Nanobody variants against a DUF1311 domain-containing protein

Target, a DUF1311 domain-containing protein from Methylobacteriaceae: MRRVLLASLTTLAVLAALPARAESPEGVRHAAWQACLDEAFAEQIRTTSRSFAATKAVSTCRDREEAYLGVLAGSPLLDGEDVTRIRPALVARARDRLMGERRFSAL

Starting nanobody binder, numbered sequentially rather than by an antibody scheme: EVQLVESGGGLVQPGGSLRLSCAASGRISSNTPMAWYRQAPGKGRELVAGIIYSGRIDYADSVKGRFTISRDNAKNTLYLQMNSLRPEDTAVYYCVALVDNADGSPGRPGGYYDYWGQGTLVTVSS

Predicted structure:
Amino acid sequence: MRRVLLASLTTLAVLAALPARAESPEGVRHAAWQACLDEAFAEQIRTTSRSFAATKAVSTCRDREEAYLGVLAGSPLLDGEDVTRIRPALVARARDRLMGERRFSAL
Amino acid sequence: EVQLVESGGGLVQPGGSLRLSCAASGRISSNTPMAWYRQAPGKGRELVAGIIYSGRIDYADSVKGRFTISRDNAKNTLYLQMNSLRPEDTAVYYCVALVDNADGSPGRPGGYYDYWGQGTLVTVSS
Repeated sequence: MRRVLLASLTTLAVLAALPARAESPEGVRHAAWQACLDEAFAEQIRTTSRSFAATKAVSTCRDREEAYLGVLAGSPLLDGEDVTRIRPALVARARDRLMGERRFSAL
Repeated sequence: EVQLVESGGGLVQPGGSLRLSCAASGRISSNTPMAWYRQAPGKGRELVAGIIYSGRIDYADSVKGRFTISRDNAKNTLYLQMNSLRPEDTAVYYCVALVDNADGSPGRPGGYYDYWGQGTLVTVSS
């Protein structure tokens, strides 16, 4: 009862720690970009193929993508060449998520 | 899913040395940017040393020449060698990684997120 209750409260505190990540500039801008993608994709998928809808969503949400990349470029852990280097993979992954493709390492 | 666990903190006299370790688990690659931050009582967090995506190493001016950051990619471990320690180096030291969460989840979509360890206390005192 005594120390077991503390372990349970510790688990809840771990969930509370997620807001600190959600408050980071990177997390906020990333979420806005992903939300834009979801909305644009949902609009397009009604009348187009999934591939076309995903490509159109990426193009439609370019301003949100650029806002996210801008925050990454301001990070002391990245420089501008780093952001340029990682951008293609970030965009491809966002498109793949809309396509419903899963990463091989998801176990 | 990424976890960072710091160790190596403790009490040391001025002029002494400590080596901090940060064991990383989960999806960390050799390109993952990692850094040490510290937070002294009553102050904000400050960057101490970092290895950015390109591999460039940056140090705070206050620690240049005394501290050395390094990484062992085979062990997924980041190190901070702290020499010539001063009382003003007293702080909780945090390991930070900017990790590409490639898989994503409904509550945490894919993308780069900063992950923080729980910290290790370094006290430099006579």

All structures and outcomes here are computed predictions, and none has been tested by experiment.

1. Tighter or looser binding after Tyr113→Gln, which replaces a binder CDR3 residue that rests on target Gly27 and hydrogen-bonds to His30? Much tighter, the prediction says, and this variant becomes the working design. Gln113 hydrogen-bonds to target Ser24 and the pose shifts: binder Asp103 meets target Arg97, while binder Pro109 leaves target Gln34. The slimmer polar side chain may let the loop settle more comfortably.

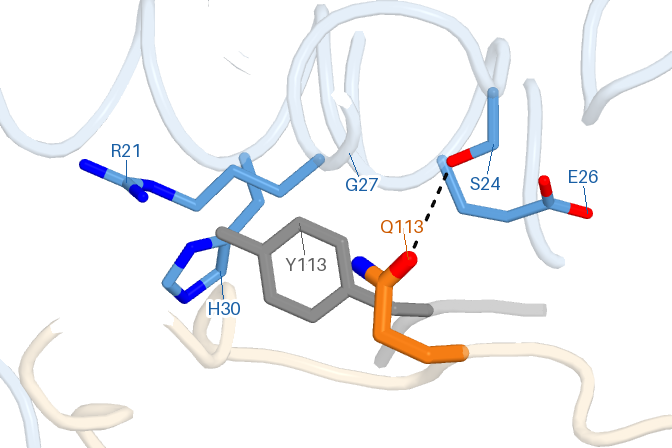
Tyr113→Gln near target Ser24, Gly27 and His30, with the old side chain grey, the new one orange and target residues blue. Throughout, dashed lines are the polar contacts of just the one model drawn; some don't hold up in repeat predictions, and the text doesn't count them.

2. Binder Asp100, in CDR3, forms a salt bridge with target Arg93. Does the Asp100→Gln variant retain less affinity than the working design? Yes, it is predicted to retain far less, and Asp100 stays. The variant cannot be placed on the target with confidence. Glutamine is longer and uncharged, so losing the charge pairing is the likely cause.

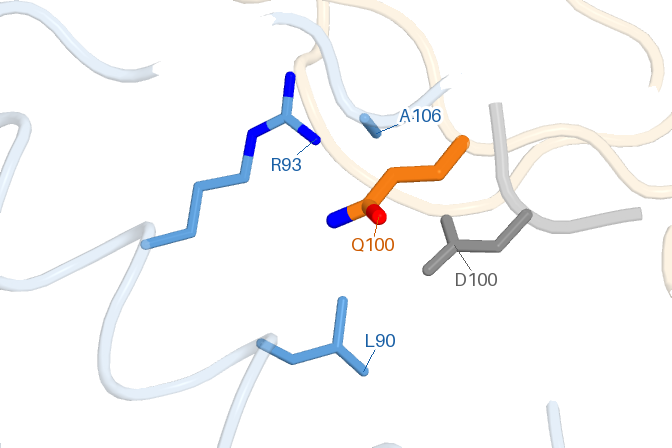
Asp100→Gln, with target Leu90 and Arg93.

3. In CDR2, binder Tyr53 lies against target Leu78, Asp82 and Ile86, and its backbone hydrogen-bonds to that of target Leu77. Is complex formation favoured or disfavoured by Tyr53→Val? Disfavoured, as modelled, so the edit is dropped. Val53 touches only target Asp82, to which binder Ser54 loses its hydrogen bond. Binder Asp103 trades target Arg97 for a salt bridge with Arg93. Valine is probably too short to cover the hydrophobic surface under the ring.

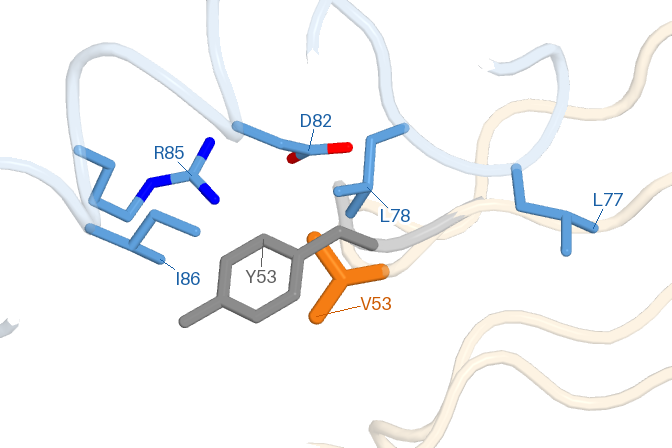
Tyr53→Val, with target Leu77, Leu78, Asp82 and Ile86.

4. In the binder's CDR3, Ala102 touches target Arg93, and Gly110 makes a backbone hydrogen bond to target His30. Would Ala102→Glu + Gly110→Leu tighten or loosen the grip? Loosen it, by prediction, and neither edit is kept. Glu102 touches Arg93 without forming a salt bridge, Leu110 keeps the bond and leans on His30, and binder Asp103 loses target Arg97. Added bulk may disturb the loop, though either edit could be responsible.

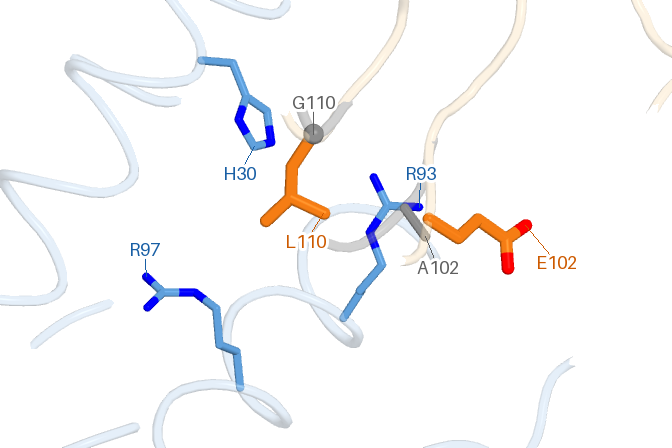
Ala102→Glu + Gly110→Leu, with target His30, Arg93 and Arg97.

5. Binder Ala35, in CDR1, only grazes target Leu77, while binder Pro109 rests against target Arg21. Tighter or looser binding after Ala35→Asp + Pro109→Gly? Far looser in the prediction, so the working design stands. No reliable pose emerges. A charge beside leucine could be costly, as could a more flexible CDR3, and this round cannot separate the two.

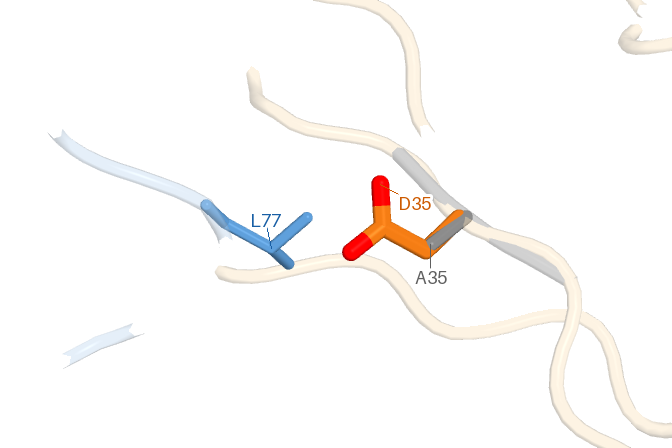
Ala35→Asp near target Leu77, with the variant laid onto the earlier design's pose.

6. Binder Ser54, in CDR2, makes a backbone hydrogen bond to target Asp82. Does the Ser54→Gly variant retain less affinity than the working design? Yes, its computed affinity is lower, and serine stays. Gly54 has no lasting contact with the target, and binder Ile52 parts from target Asp79. Glycine's freedom may unsettle CDR2 in this particular pose.

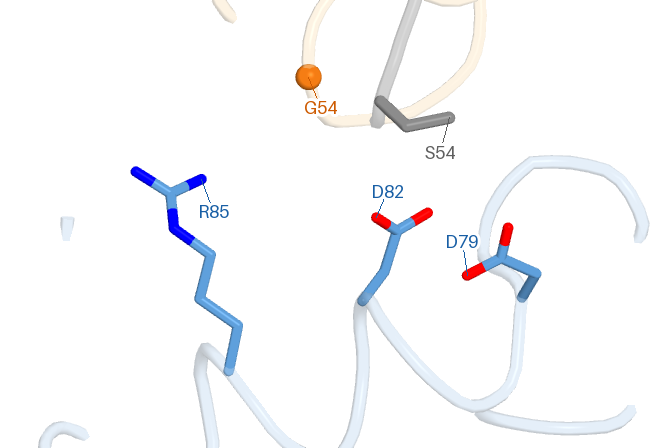
Ser54→Gly, with target Asp79, Asp82 and Arg85.

7. Is complex formation favoured or disfavoured by Arg56→Ser, at a binder CDR2 residue that forms a salt bridge with target Asp79? Strongly disfavoured, according to the prediction, and the edit is set aside. The modelled complex is too uncertain to read contacts from. Serine has neither arginine's reach nor its charge, which suggests that the bridge is an important anchor.

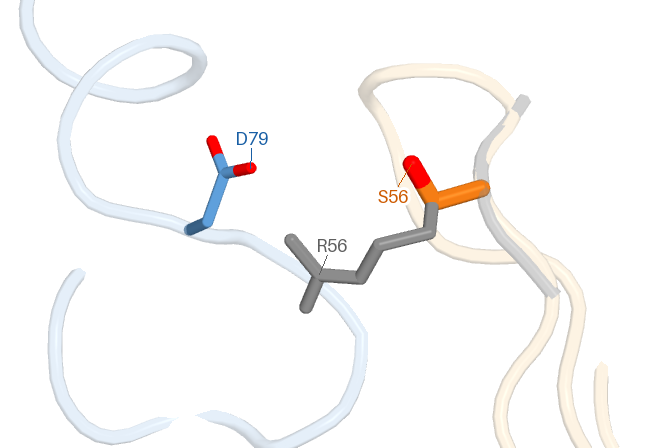
Arg56→Ser near target Asp79, with the variant laid onto the earlier design's pose.

8. Binder Leu98, in CDR3, nestles against target Leu77 and Leu78. Would Leu98→Phe tighten or loosen the grip? Loosen it greatly, as computed, so leucine remains. No trustworthy pose is available to explain why. Phenylalanine is also hydrophobic, so a larger nonpolar side chain is apparently not enough by itself in this design.

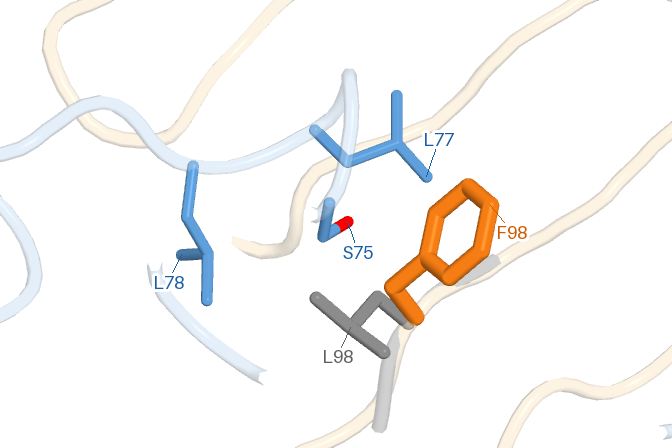
Leu98→Phe near target Ser75, Leu77 and Leu78, with the variant laid onto the earlier design's pose.

9. Binder Pro33, in CDR1, sits against target Leu77, and binder Gly111, in CDR3, just brushes target His30 and Tyr68. Tighter or looser binding after Pro33→Ile + Gly111→Glu? Much looser is the prediction, and both edits are discarded. The binder finds no convincing placement. Proline's rigidity or glycine's small size may be needed to shape these loops, but neither is tested alone.

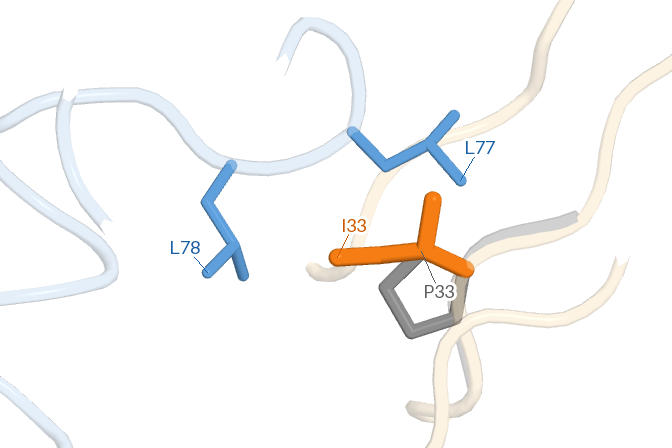
Pro33→Ile near target Leu77 and Leu78, with the variant laid onto the earlier design's pose.

10. In the binder's CDR3, Ser105 makes no consistent target contact, and Asp114 lies near target Glu26, another negative charge. Does the Ser105→Gly + Asp114→Tyr variant retain less affinity than the working design? No, it is predicted to hold more, and both edits are carried forward. In a shifted pose, Tyr114 lies against target Glu26 and Leu77 and hydrogen-bonds to Ser75, while binder Ala35 closes onto target Leu77. Gly105 still has no steady partner. Replacing repulsion with contact plausibly explains the gain, although the glycine may contribute.

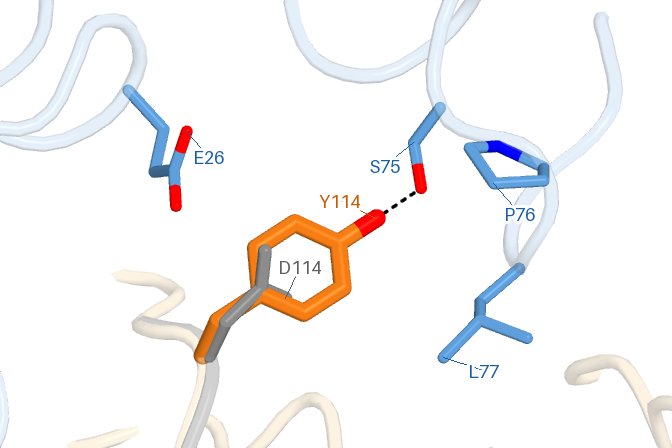
Asp114→Tyr near target Glu26, Ser75 and Leu77, with the old binder laid onto the new pose.

11. Binder Gln113 hydrogen-bonds to target Ser24. Is complex formation favoured or disfavoured by Gln113→Tyr, which restores the starting residue? Disfavoured in the prediction, so glutamine stays. Tyr113 rests on target Gly27 and the pose moves. Binder Leu47 and Tyr53 reach target Pro76 and Arg85 respectively, and binder Tyr114 gains a backbone hydrogen bond to target Glu26. However, binder Leu98 leaves target Leu77, and binder Ala102 leaves target Arg93. As in round 1, glutamine's size and its bond to Ser24 seem to suit this spot.

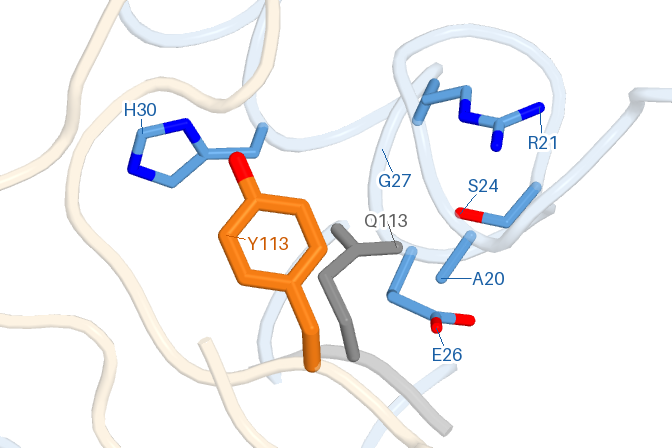
Gln113→Tyr, with target Ser24, Glu26 and Gly27.

12. Binder Ala35 now sits against target Leu77. Would Ala35→Tyr tighten or loosen the grip? Loosen it, as modelled, and alanine is retained. Tyr35 touches target Pro76 and Leu77 and hydrogen-bonds to the backbone of Pro76. These added contacts do not explain the loss; the ring may be awkward to accommodate here.

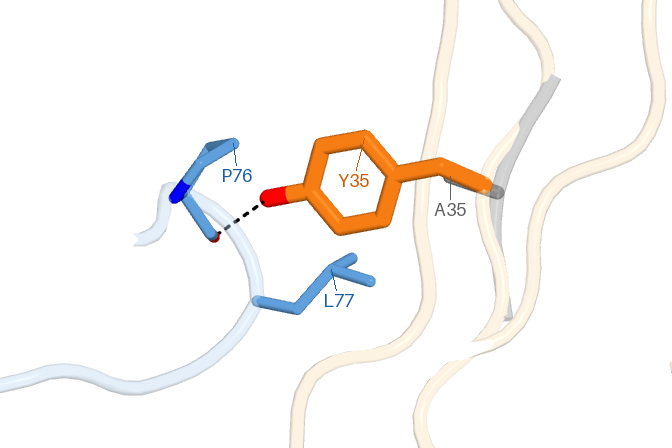
Ala35→Tyr near target Pro76 and Leu77, with the old binder laid onto the new pose.

13. Binder Tyr53 still covers target Leu78, Asp82 and Ile86 and shares a backbone hydrogen bond with target Leu77. Tighter or looser binding after Tyr53→Glu? Looser, by prediction, leaving the working design unchanged. Glu53 finds no stable contact. As the pose shifts, binder Tyr37 meets target Pro76, and binder Tyr114 makes a backbone hydrogen bond to target Glu26. Like valine, glutamate probably cannot replace the ring's broad surface, and target Asp82 may also repel it.

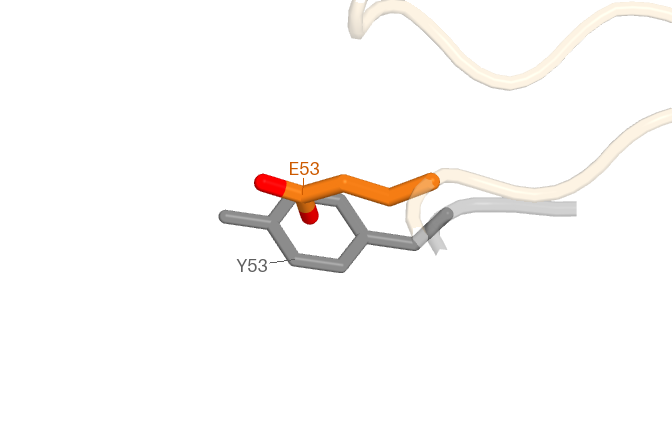
Tyr53→Glu, with the old binder laid onto the new pose and no target residue close enough to draw.

14. Binder Leu98 contacts target Leu77 and Leu78. Does the Leu98→Tyr variant retain less affinity than the working design? No, it is predicted to hold far more, and it becomes the working design. Tyr98 keeps those contacts, extends to target Glu26, Leu72 and Ser75, and hydrogen-bonds to Glu26. The pose shifts, giving up the backbone bonds from binder Tyr53 to target Leu77 and from binder Gly110 to target His30, along with binder Tyr112's contact with target Leu90. Given phenylalanine's result in round 8, the hydroxyl may be decisive. That round, however, had Ser105 and Asp114 in the binder, so the surroundings could matter too.

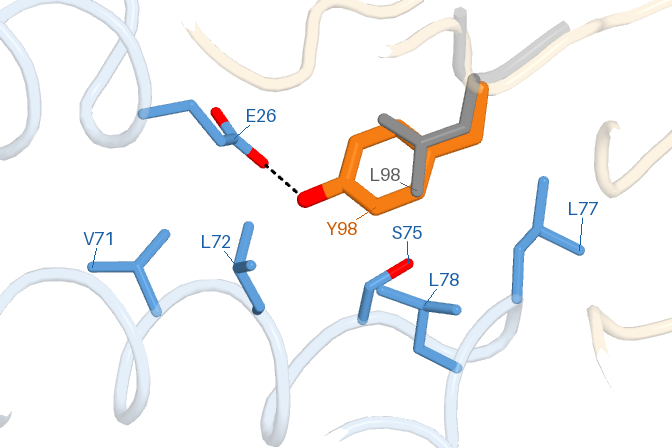
Leu98→Tyr, with target Glu26, Leu72, Ser75, Leu77 and Leu78.

15. Binder Asp103, in CDR3, leans on target Arg97. Is complex formation favoured or disfavoured by Asp103→Asn? Neither; predicted formation is essentially unaffected, and aspartate stays. The similarly shaped Asn103 keeps the same contact, suggesting that a negative charge matters little here.

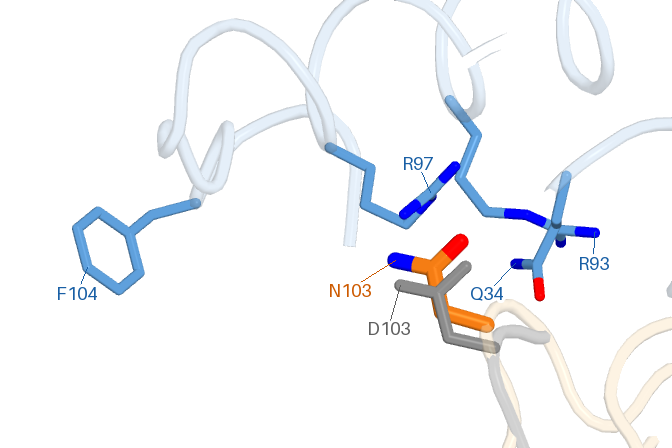
Asp103→Asn, with target Gln34, Arg93 and Arg97.

16. Would Asp100→Glu, at the binder's salt bridge with target Arg93, tighten or loosen the grip? Loosen it, the prediction says, so the edit is not kept. Glu100 preserves the bridge and touches target Leu90, and binder Tyr114 gains contact with target Leu77, but binder Ala102 loses Arg93. The longer side chain may displace the neighbouring loop. Together with round 2, this suggests that both charge and length count.

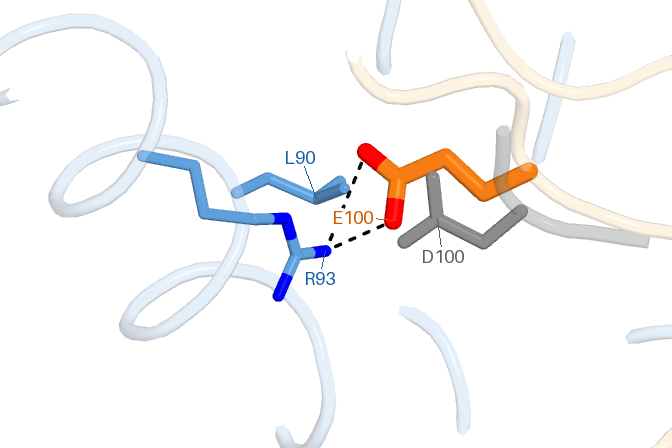
Asp100→Glu near target Leu90 and Arg93, with the old binder laid onto the new pose.

17. Binder Ser54 still makes its backbone hydrogen bond to target Asp82. Tighter or looser binding after Ser54→Gly in the present working design? Neither, really, as computed, and serine remains. Gly54 again lacks a steady contact, but unlike in round 6, nothing else is lost. The edits adopted since then may make the interface less dependent on this bond.

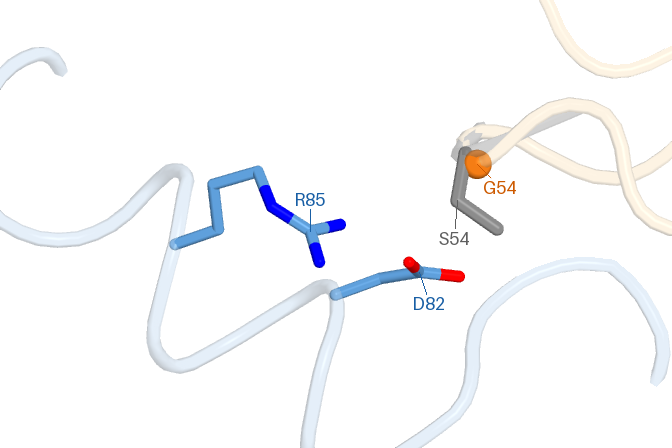
Ser54→Gly, with target Asp82 and Arg85.

18. Binder Asp103 rests against target Arg97. Does the Asp103→Tyr variant retain less affinity than the working design? No, it is expected to retain about the same, and the edit is not adopted. Tyr103 spreads over target His30, Gln34, Arg93 and Arg97 and hydrogen-bonds to the target backbone at Arg93 and Ala94. Binder Tyr53 gains a backbone hydrogen bond to target Asp82, while binder Ala102 loses target Arg93. The contacts do not explain why this wider footprint brings no gain.

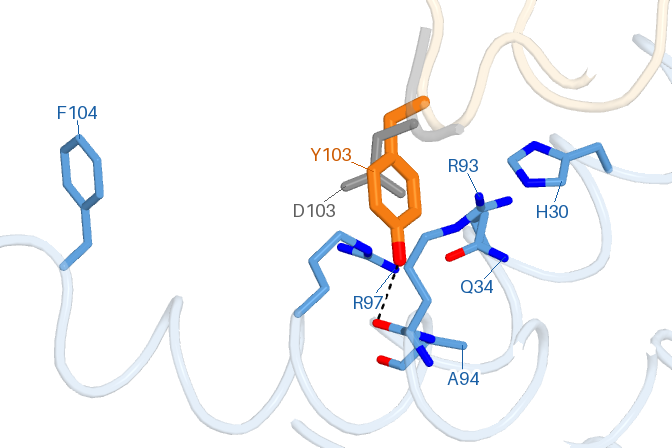
Asp103→Tyr, with target His30, Gln34, Arg93, Ala94 and Arg97.

Which design comes out best overall? The one from round 14, which carries Leu98→Tyr + Ser105→Gly + Tyr113→Gln + Asp114→Tyr. It is predicted to bind far better than the start, with a confidently modelled interface.

Its sequence: EVQLVESGGGLVQPGGSLRLSCAASGRISSNTPMAWYRQAPGKGRELVAGIIYSGRIDYADSVKGRFTISRDNAKNTLYLQMNSLRPEDTAVYYCVAYVDNADGGPGRPGGYQYYWGQGTLVTVSS

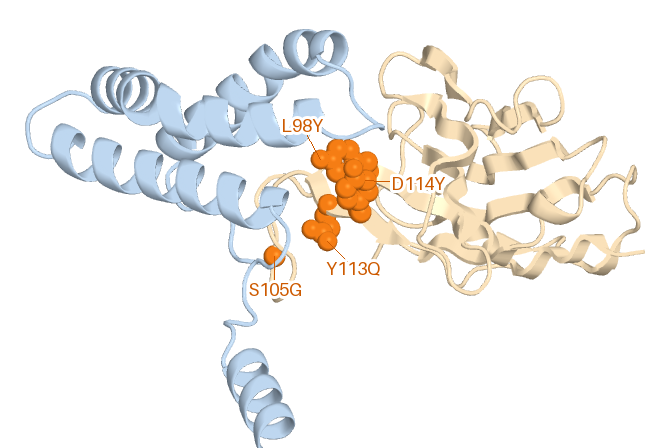
The whole final complex, with the target pale blue, the binder pale orange and side chains that differ from the start as orange spheres.

What does this target want from a binder? The predictions favour close coverage of target Leu77, Leu78 and the nearby helices. Binder Pro33, Ala35 and Ile52 gather around Leu77, while binder Tyr53 and Tyr112 cover target Leu78 and Ile86. Tyrosine at binder position 98 combines such coverage with a hydrogen bond to target Glu26. Around this patch, the predictions favour matched charges, binder Arg56 with target Asp79 and the short binder Asp100 with target Arg93. They also favour neutral hydrogen-bonding residues: binder Gln113 for target Ser24 and probably Tyr114, tested only alongside Gly105, for target Ser75.

What should a binder avoid? The predictions disfavour removing either salt bridge, lengthening Asp100, replacing Tyr53 with a small or acidic residue, and putting tyrosine at 35 or 113. Phenylalanine at 98 fares poorly where tested, and an acid facing target Glu26 is probably unhelpful. Binder position 103 tolerates asparagine or tyrosine, while position 54 tolerates glycine only in the later design. Extra contacts alone, as at 35 and 103, do not assure tighter predicted binding.